Student: The target is the ribonuclease P protein component from Alcaligenaceae: MSGAKFPKSARLLRPNEFTQALRGKRIGRGAFFMLNRYIHYSAPDSSARLGLVIAKRHAPKAASRNAIKRVIRESFRVRRHELAPGDYVVRLHCKIPACSLTELKKITRQELDSLFDSAK

The starting minibinder is: SPIDDYFDYLNDNLLDEFYDELEIVLDEVDELRAAGELSPAEVDAFQEREIQKLLVKYNKRFAKIDRAHAAALAAANQ

This is the structural model for those sequences.
Amino acid sequence: MSGAKFPKSARLLRPNEFTQALRGKRIGRGAFFMLNRYIHYSAPDSSARLGLVIAKRHAPKAASRNAIKRVIRESFRVRRHELAPGDYVVRLHCKIPACSLTELKKITRQELDSLFDSAK
Amino acid sequence: SPIDDYFDYLNDNLLDEFYDELEIVLDEVDELRAAGELSPAEVDAFQEREIQKLLVKYNKRFAKIDRAHAAALAAANQ
Repeated sequence: MSGAKFPKSARLLRPNEFTQALRGKRIGRGAFFMLNRYIHYSAPDSSARLGLVIAKRHAPKAASRNAIKRVIRESFRVRRHELAPGDYVVRLHCKIPACSLTELKKITRQELDSLFDSAK
Repeated sequence: SPIDDYFDYLNDNLLDEFYDELEIVLDEVDELRAAGELSPAEVDAFQEREIQKLLVKYNKRFAKIDRAHAAALAAANQ
């Protein structure tokens, strides 16, 4: 794909940015993930940015958290220019299932593809 | 740069700590909403108070890292 890498400018990096997005609307809920969005109506040439709340209590193994984060970032990366400018937070809201990393990635991708596509 | 990479690593780790504490607050908020013993406004106020505590704590910690990052860059220019 002729796409740029997922730049740091497309990531939420500071606590205040996450809380702003959480004060926005819950725009989707799946079996494992929630999606909140805060739209920057006053900054029309900004782009969609992503924050991830993937807590250890829901995904104790670092390998699982890293796998989840990578999959979500890729799902977002391919869609970010089609999403409204704003701050998006994906939150893992319950414990992940007991399954292989391969299956975890599949579950994560399917749910986030659906959540992000519905947010367009 | 190696200096920027190191401080990006520190910021990522601190952000992960913030995520863990934030999720605890959000779970408590979810439980309060489900219990129905507090009004929606009272639950929203609880959420805001707890989030503000986290922001005070973590904004200080991020500022400390930012100062150390700036100092490391200044030293490298000597």

All structures and rankings here come from computation, not from measurements of binding.

The first candidate changes the binder's F to M at position 18 and F to T at position 62. What happens?

Tutor: Both phenylalanines rest against target P15, and F62 also meets target R14. Predicted affinity falls, so the start remains the running best. No reliable binding pose emerges. Losing aromatic packing may be responsible, but neither mutation is isolated.

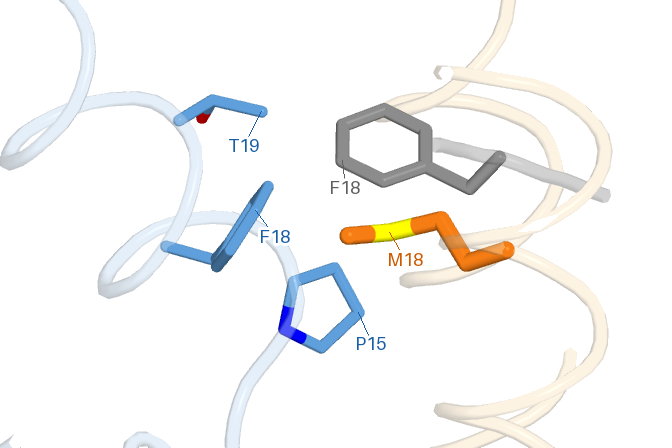
F to M at position 18, with the old side chain gray, the new orange, and target P15, F18 and T19 blue. Only one of the repeated predictions is pictured each time, with dashes for its possible hydrogen bonds; the discussion ignores those that don't recur across predictions.

Student: What about D to E at position 20 with I to A at position 24?

Tutor: Binder D20 lies against target K56 and hydrogen-bonds to its backbone, while I24 grazes target R57. This candidate ranks lower. E20 keeps only the packing, A24 has no steady contact, and binder E23 loses target H58. The missing hydrogen bonds may explain the drop.

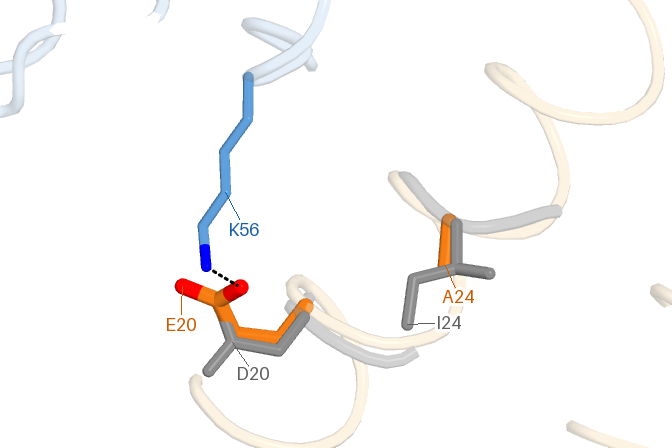
D to E at position 20 and I to A at position 24 near target K56, with the old binder overlaid on the new pose.

Student: And I to V at position 24 with E to R at position 31?

Tutor: Binder I24 only brushes target R57, and E31 has no steady partner. Predicted affinity rises, making this the running best. Neither new residue holds a target contact, so the contacts don't explain the gain.

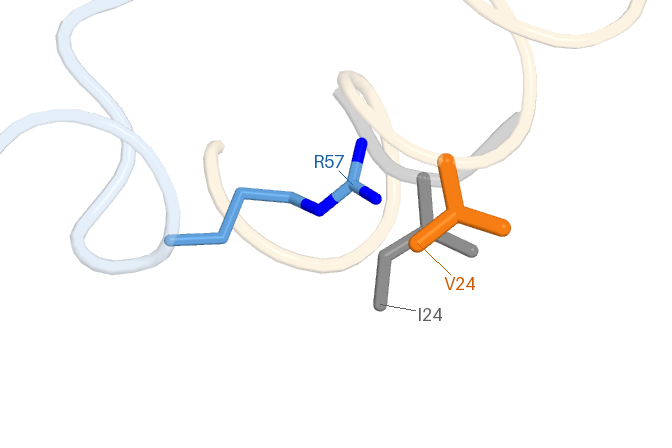
I to V at position 24, beside target R57.

Student: Next is L to V at position 26 with I to V at position 51.

Tutor: Binder L26, in the first helix, touches target L22 and R91; I51, in the second, also touches target L22. The pair ranks lower. V26 retains target R91 and V51 meets target T19, but the shorter side chains seem to leave the target's hydrophobic L22 less covered.

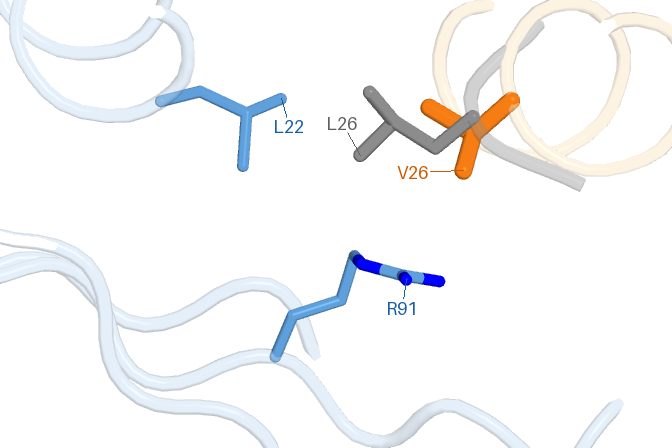
L to V at position 26, with target L22 and R91.

Student: How about Y to G at position 19 with K to A at position 60?

Tutor: Binder Y19 sits against target F18, L52 and V53 and hydrogen-bonds to the L52 backbone; K60 has no stable contact. Predicted affinity rises sharply, and both mutations join the running best. G19 just skims target V53 and A55, and A60 has no steady partner. However, binder E23, V24 and D27 gain contacts with target R91, R57 and H58, respectively. Perhaps removing the bulky ring lets the helix settle better, though the two mutations aren't separated.

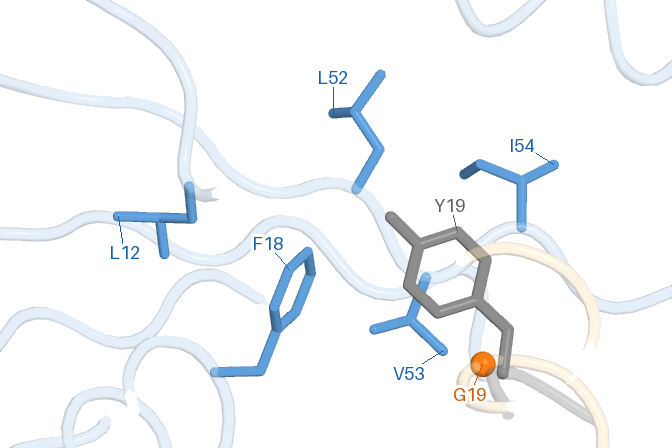
Y to G at position 19, with target F18, L52 and V53.

Student: What do L to F at position 15 and L to Y at position 55 do?

Tutor: Binder L15 nestles against target L13 and F18, and L55 against target P15, N16 and T19. The candidate ranks far lower. F15 adds target R14, but Y55 keeps only P15, and binder N59 loses its hydrogen bond to target N16. One or both rings may be too bulky.

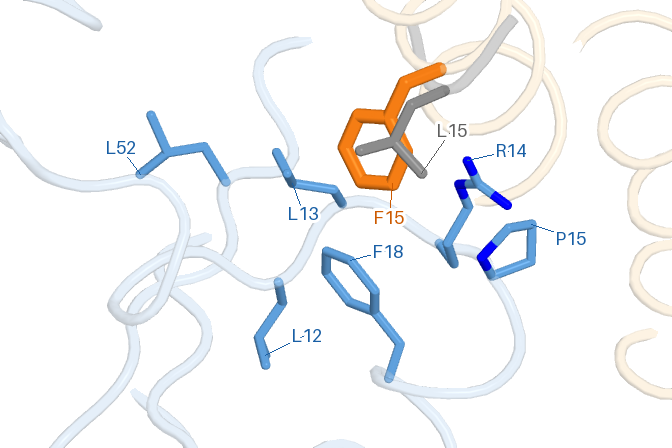
L to F at position 15, with target L13, R14 and F18.

Student: And L to H at position 15 with L to F at position 26?

Tutor: The first leucine contacts target L13 and F18, the second target L22 and R91. Predicted affinity falls steeply. F26 keeps both partners, while H15 keeps only F18, and binder L22 parts from target L22. Polar histidine may suit the hydrophobic patch poorly, or F26 may crowd its neighbors.

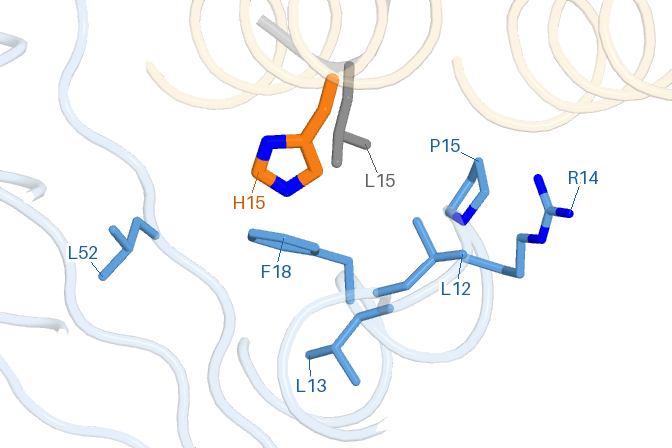
L to H at position 15, with target L13 and F18.

Student: What about D to N at position 27 alone?

Tutor: Binder D27 forms salt bridges with target R57 and R91 and a hydrogen bond with target H58. The ranking holds about level, so the running best stands. N27 hydrogen-bonds to R57 and H58, suggesting that a neutral polar group can replace the charge.

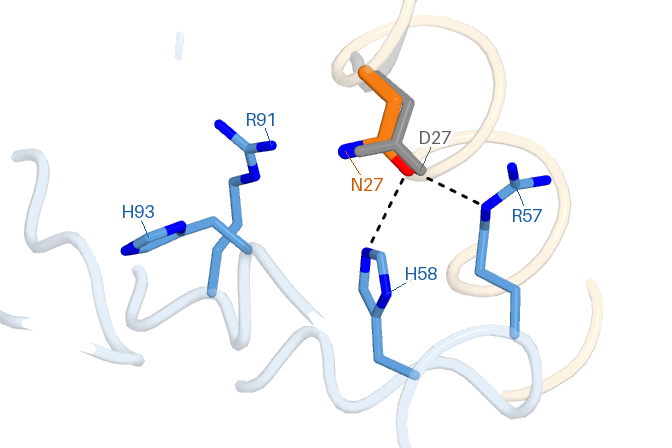
D to N at position 27, among target R57, H58 and R91.

Student: Now L to Q at position 15 with D to Y at position 20?

Tutor: Binder L15 touches target L13 and F18, and D20 holds the backbone of target K56. There is a large fall in predicted affinity. Both replacements keep their packing partners, but the backbone hydrogen bond disappears, and binder E23 loses target H58. Those losses, or burying a polar glutamine, could be the cost.

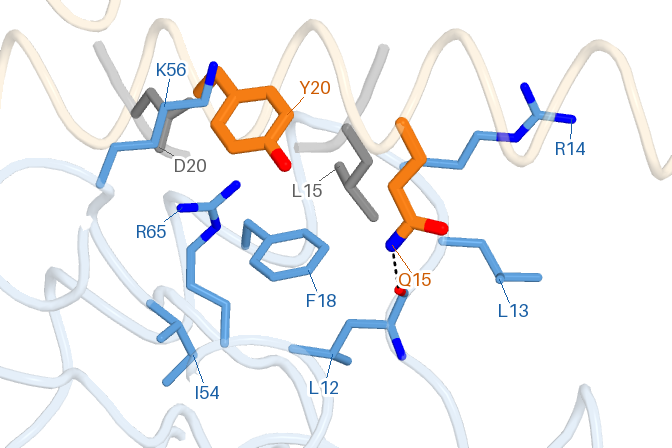
L to Q at position 15 and D to Y at position 20, with target L13, F18 and K56.

Student: How does L to W at position 15 fare with E to W at position 48?

Tutor: Binder L15 lies on target L13 and F18, while E48 forms a salt bridge with target R23. This ranks much lower. W15 additionally reaches target R14 and P15, W48 merely leans on R23, and binder F62 loses R14. The large rings may disturb the surrounding fit.

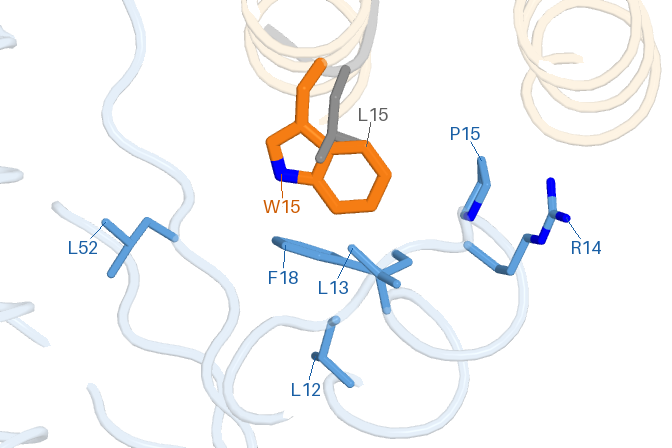
L to W at position 15, with target L13, R14, P15 and F18.

Student: And I to F at position 51?

Tutor: In the running best, binder I51 rests on target T19. Predicted affinity rises, and the mutation is carried forward. F51 spans target T19, L22 and R23, probably covering that surface more fully. Elsewhere, binder D30 gains a salt bridge to target R26, although binder R33 nears that same positive charge and D27 loses its hydrogen bond to target H58.

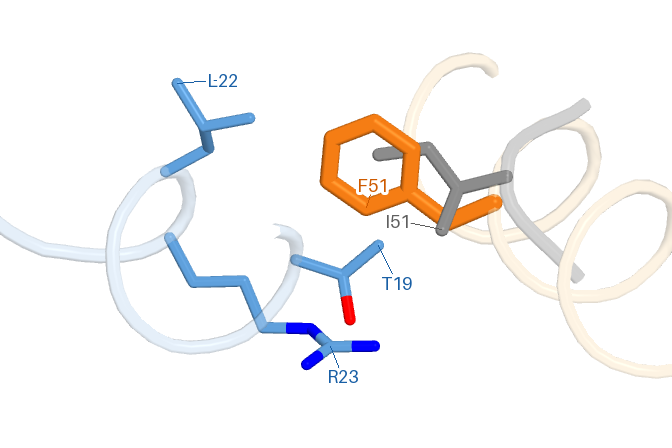
I to F at position 51, with target T19, L22 and R23.

Student: What about F to Q at position 62?

Tutor: Binder F62 covers target R14 and P15. Predicted affinity is essentially unchanged, so F62 stays. Q62 still touches R14 and hydrogen-bonds to it and to the target's L13 backbone, which may offset the lost ring.

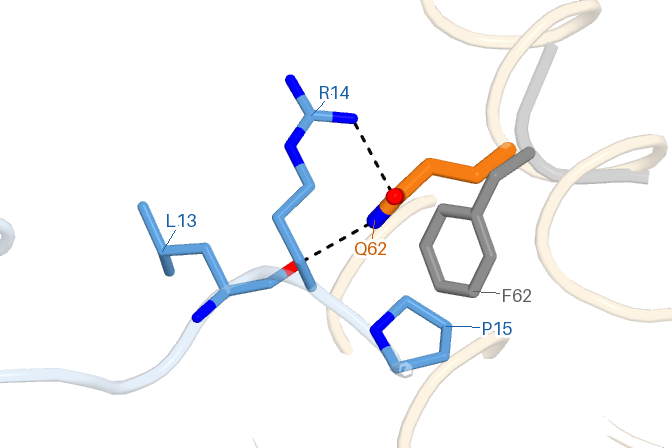
F to Q at position 62, with target L13, R14 and P15.

Student: And E to Y at position 48?

Tutor: Binder E48 pairs with the charge of target R23. The candidate ranks about the same and isn't kept. Y48 lies against R23, so packing apparently can substitute for this salt bridge.

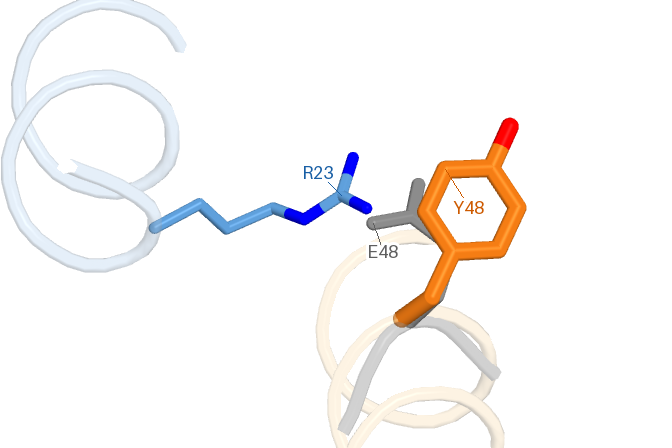
E to Y at position 48, beside target R23.

Student: Next is D to K at position 16 with Y to L at position 58.

Tutor: Binder D16 makes a salt bridge with target K69, and Y58 grazes target P15. Predicted affinity falls. L58 still grazes P15, but K16 has no steady partner, and binder D20 lets go of target K56. Placing a positive charge near K69 is a plausible cause.

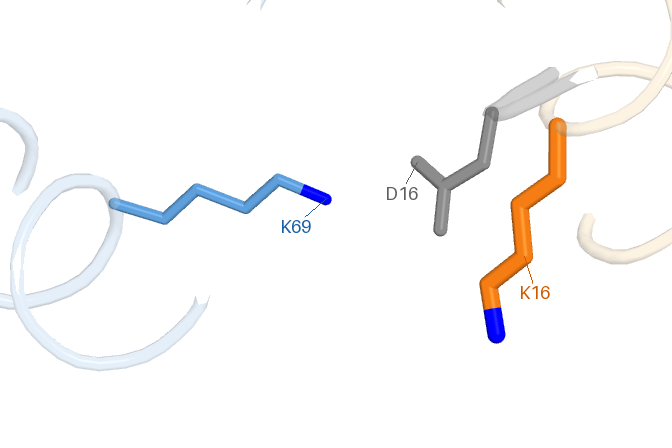
D to K at position 16, near target K69.

Student: How about Q to H at position 47 with N to Q at position 59?

Tutor: Binder Q47 lightly touches target L22 and R23, while N59 hydrogen-bonds to target N16. This ranks lower than the running best. Neither replacement keeps a stable contact; the longer glutamine may misplace its amide for that bond.

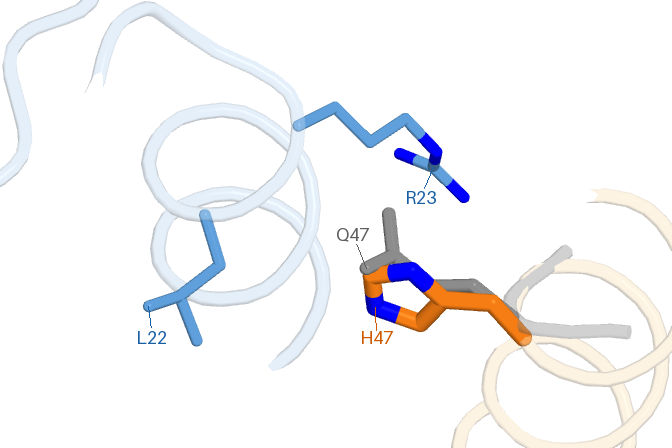
Q to H at position 47, with target L22 and R23.

Student: And D to E at position 20 with V to I at position 24?

Tutor: Binder D20 bonds to the backbone of target K56, and V24 brushes target R57. Predicted affinity hardly moves, so neither mutation is kept. I24 has no steady contact, while E20 preserves the backbone bond and adds target A55. Glutamate therefore seems acceptable here, and its earlier setback may reflect the accompanying alanine or the different background.

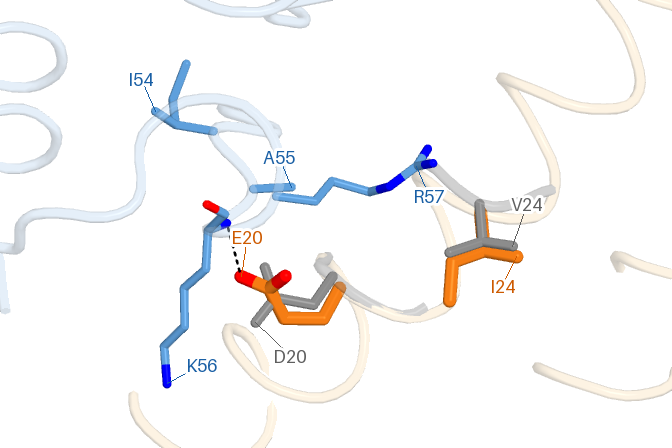
D to E at position 20 and V to I at position 24, with target A55, K56 and R57.

Student: Which design is best overall?

Tutor: The one carrying G19, V24, R31, F51 and A60, which ranks far higher than the start: SPIDDYFDYLNDNLLDEFGDELEVVLDEVDRLRAAGELSPAEVDAFQEREFQKLLVKYNARFAKIDRAHAAALAAANQ

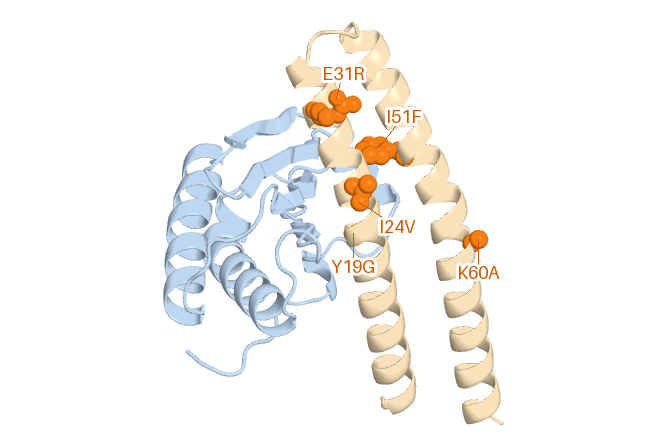
The final complex, with the target pale blue, the binder pale orange, and side chains that differ from the start as orange spheres.

Student: So what does this target want from a binder?

Tutor: The predictions favor hydrophobic packing bordered by acidic side chains. Binder L15, F18, L22, L26, F51 and L55 cover target L13, P15, F18, T19 and L22, with phenylalanine preferred over isoleucine at position 51. Binder D8, D16, E23, D30 and D66 pair with target lysines and arginines, while an acid at position 20 and asparagine at 59 supply hydrogen bonds. Glycine at 19 is favored, at least alongside alanine at 60. There is latitude for D or N at 27, E or Y at 48, and F or Q at 62.

Judging from paired mutations only, the predictions argue against replacing binder L15 with an aromatic or polar residue, shortening positions 26 and 51 together, removing the rings at both 18 and 62, or reversing the charge at 16.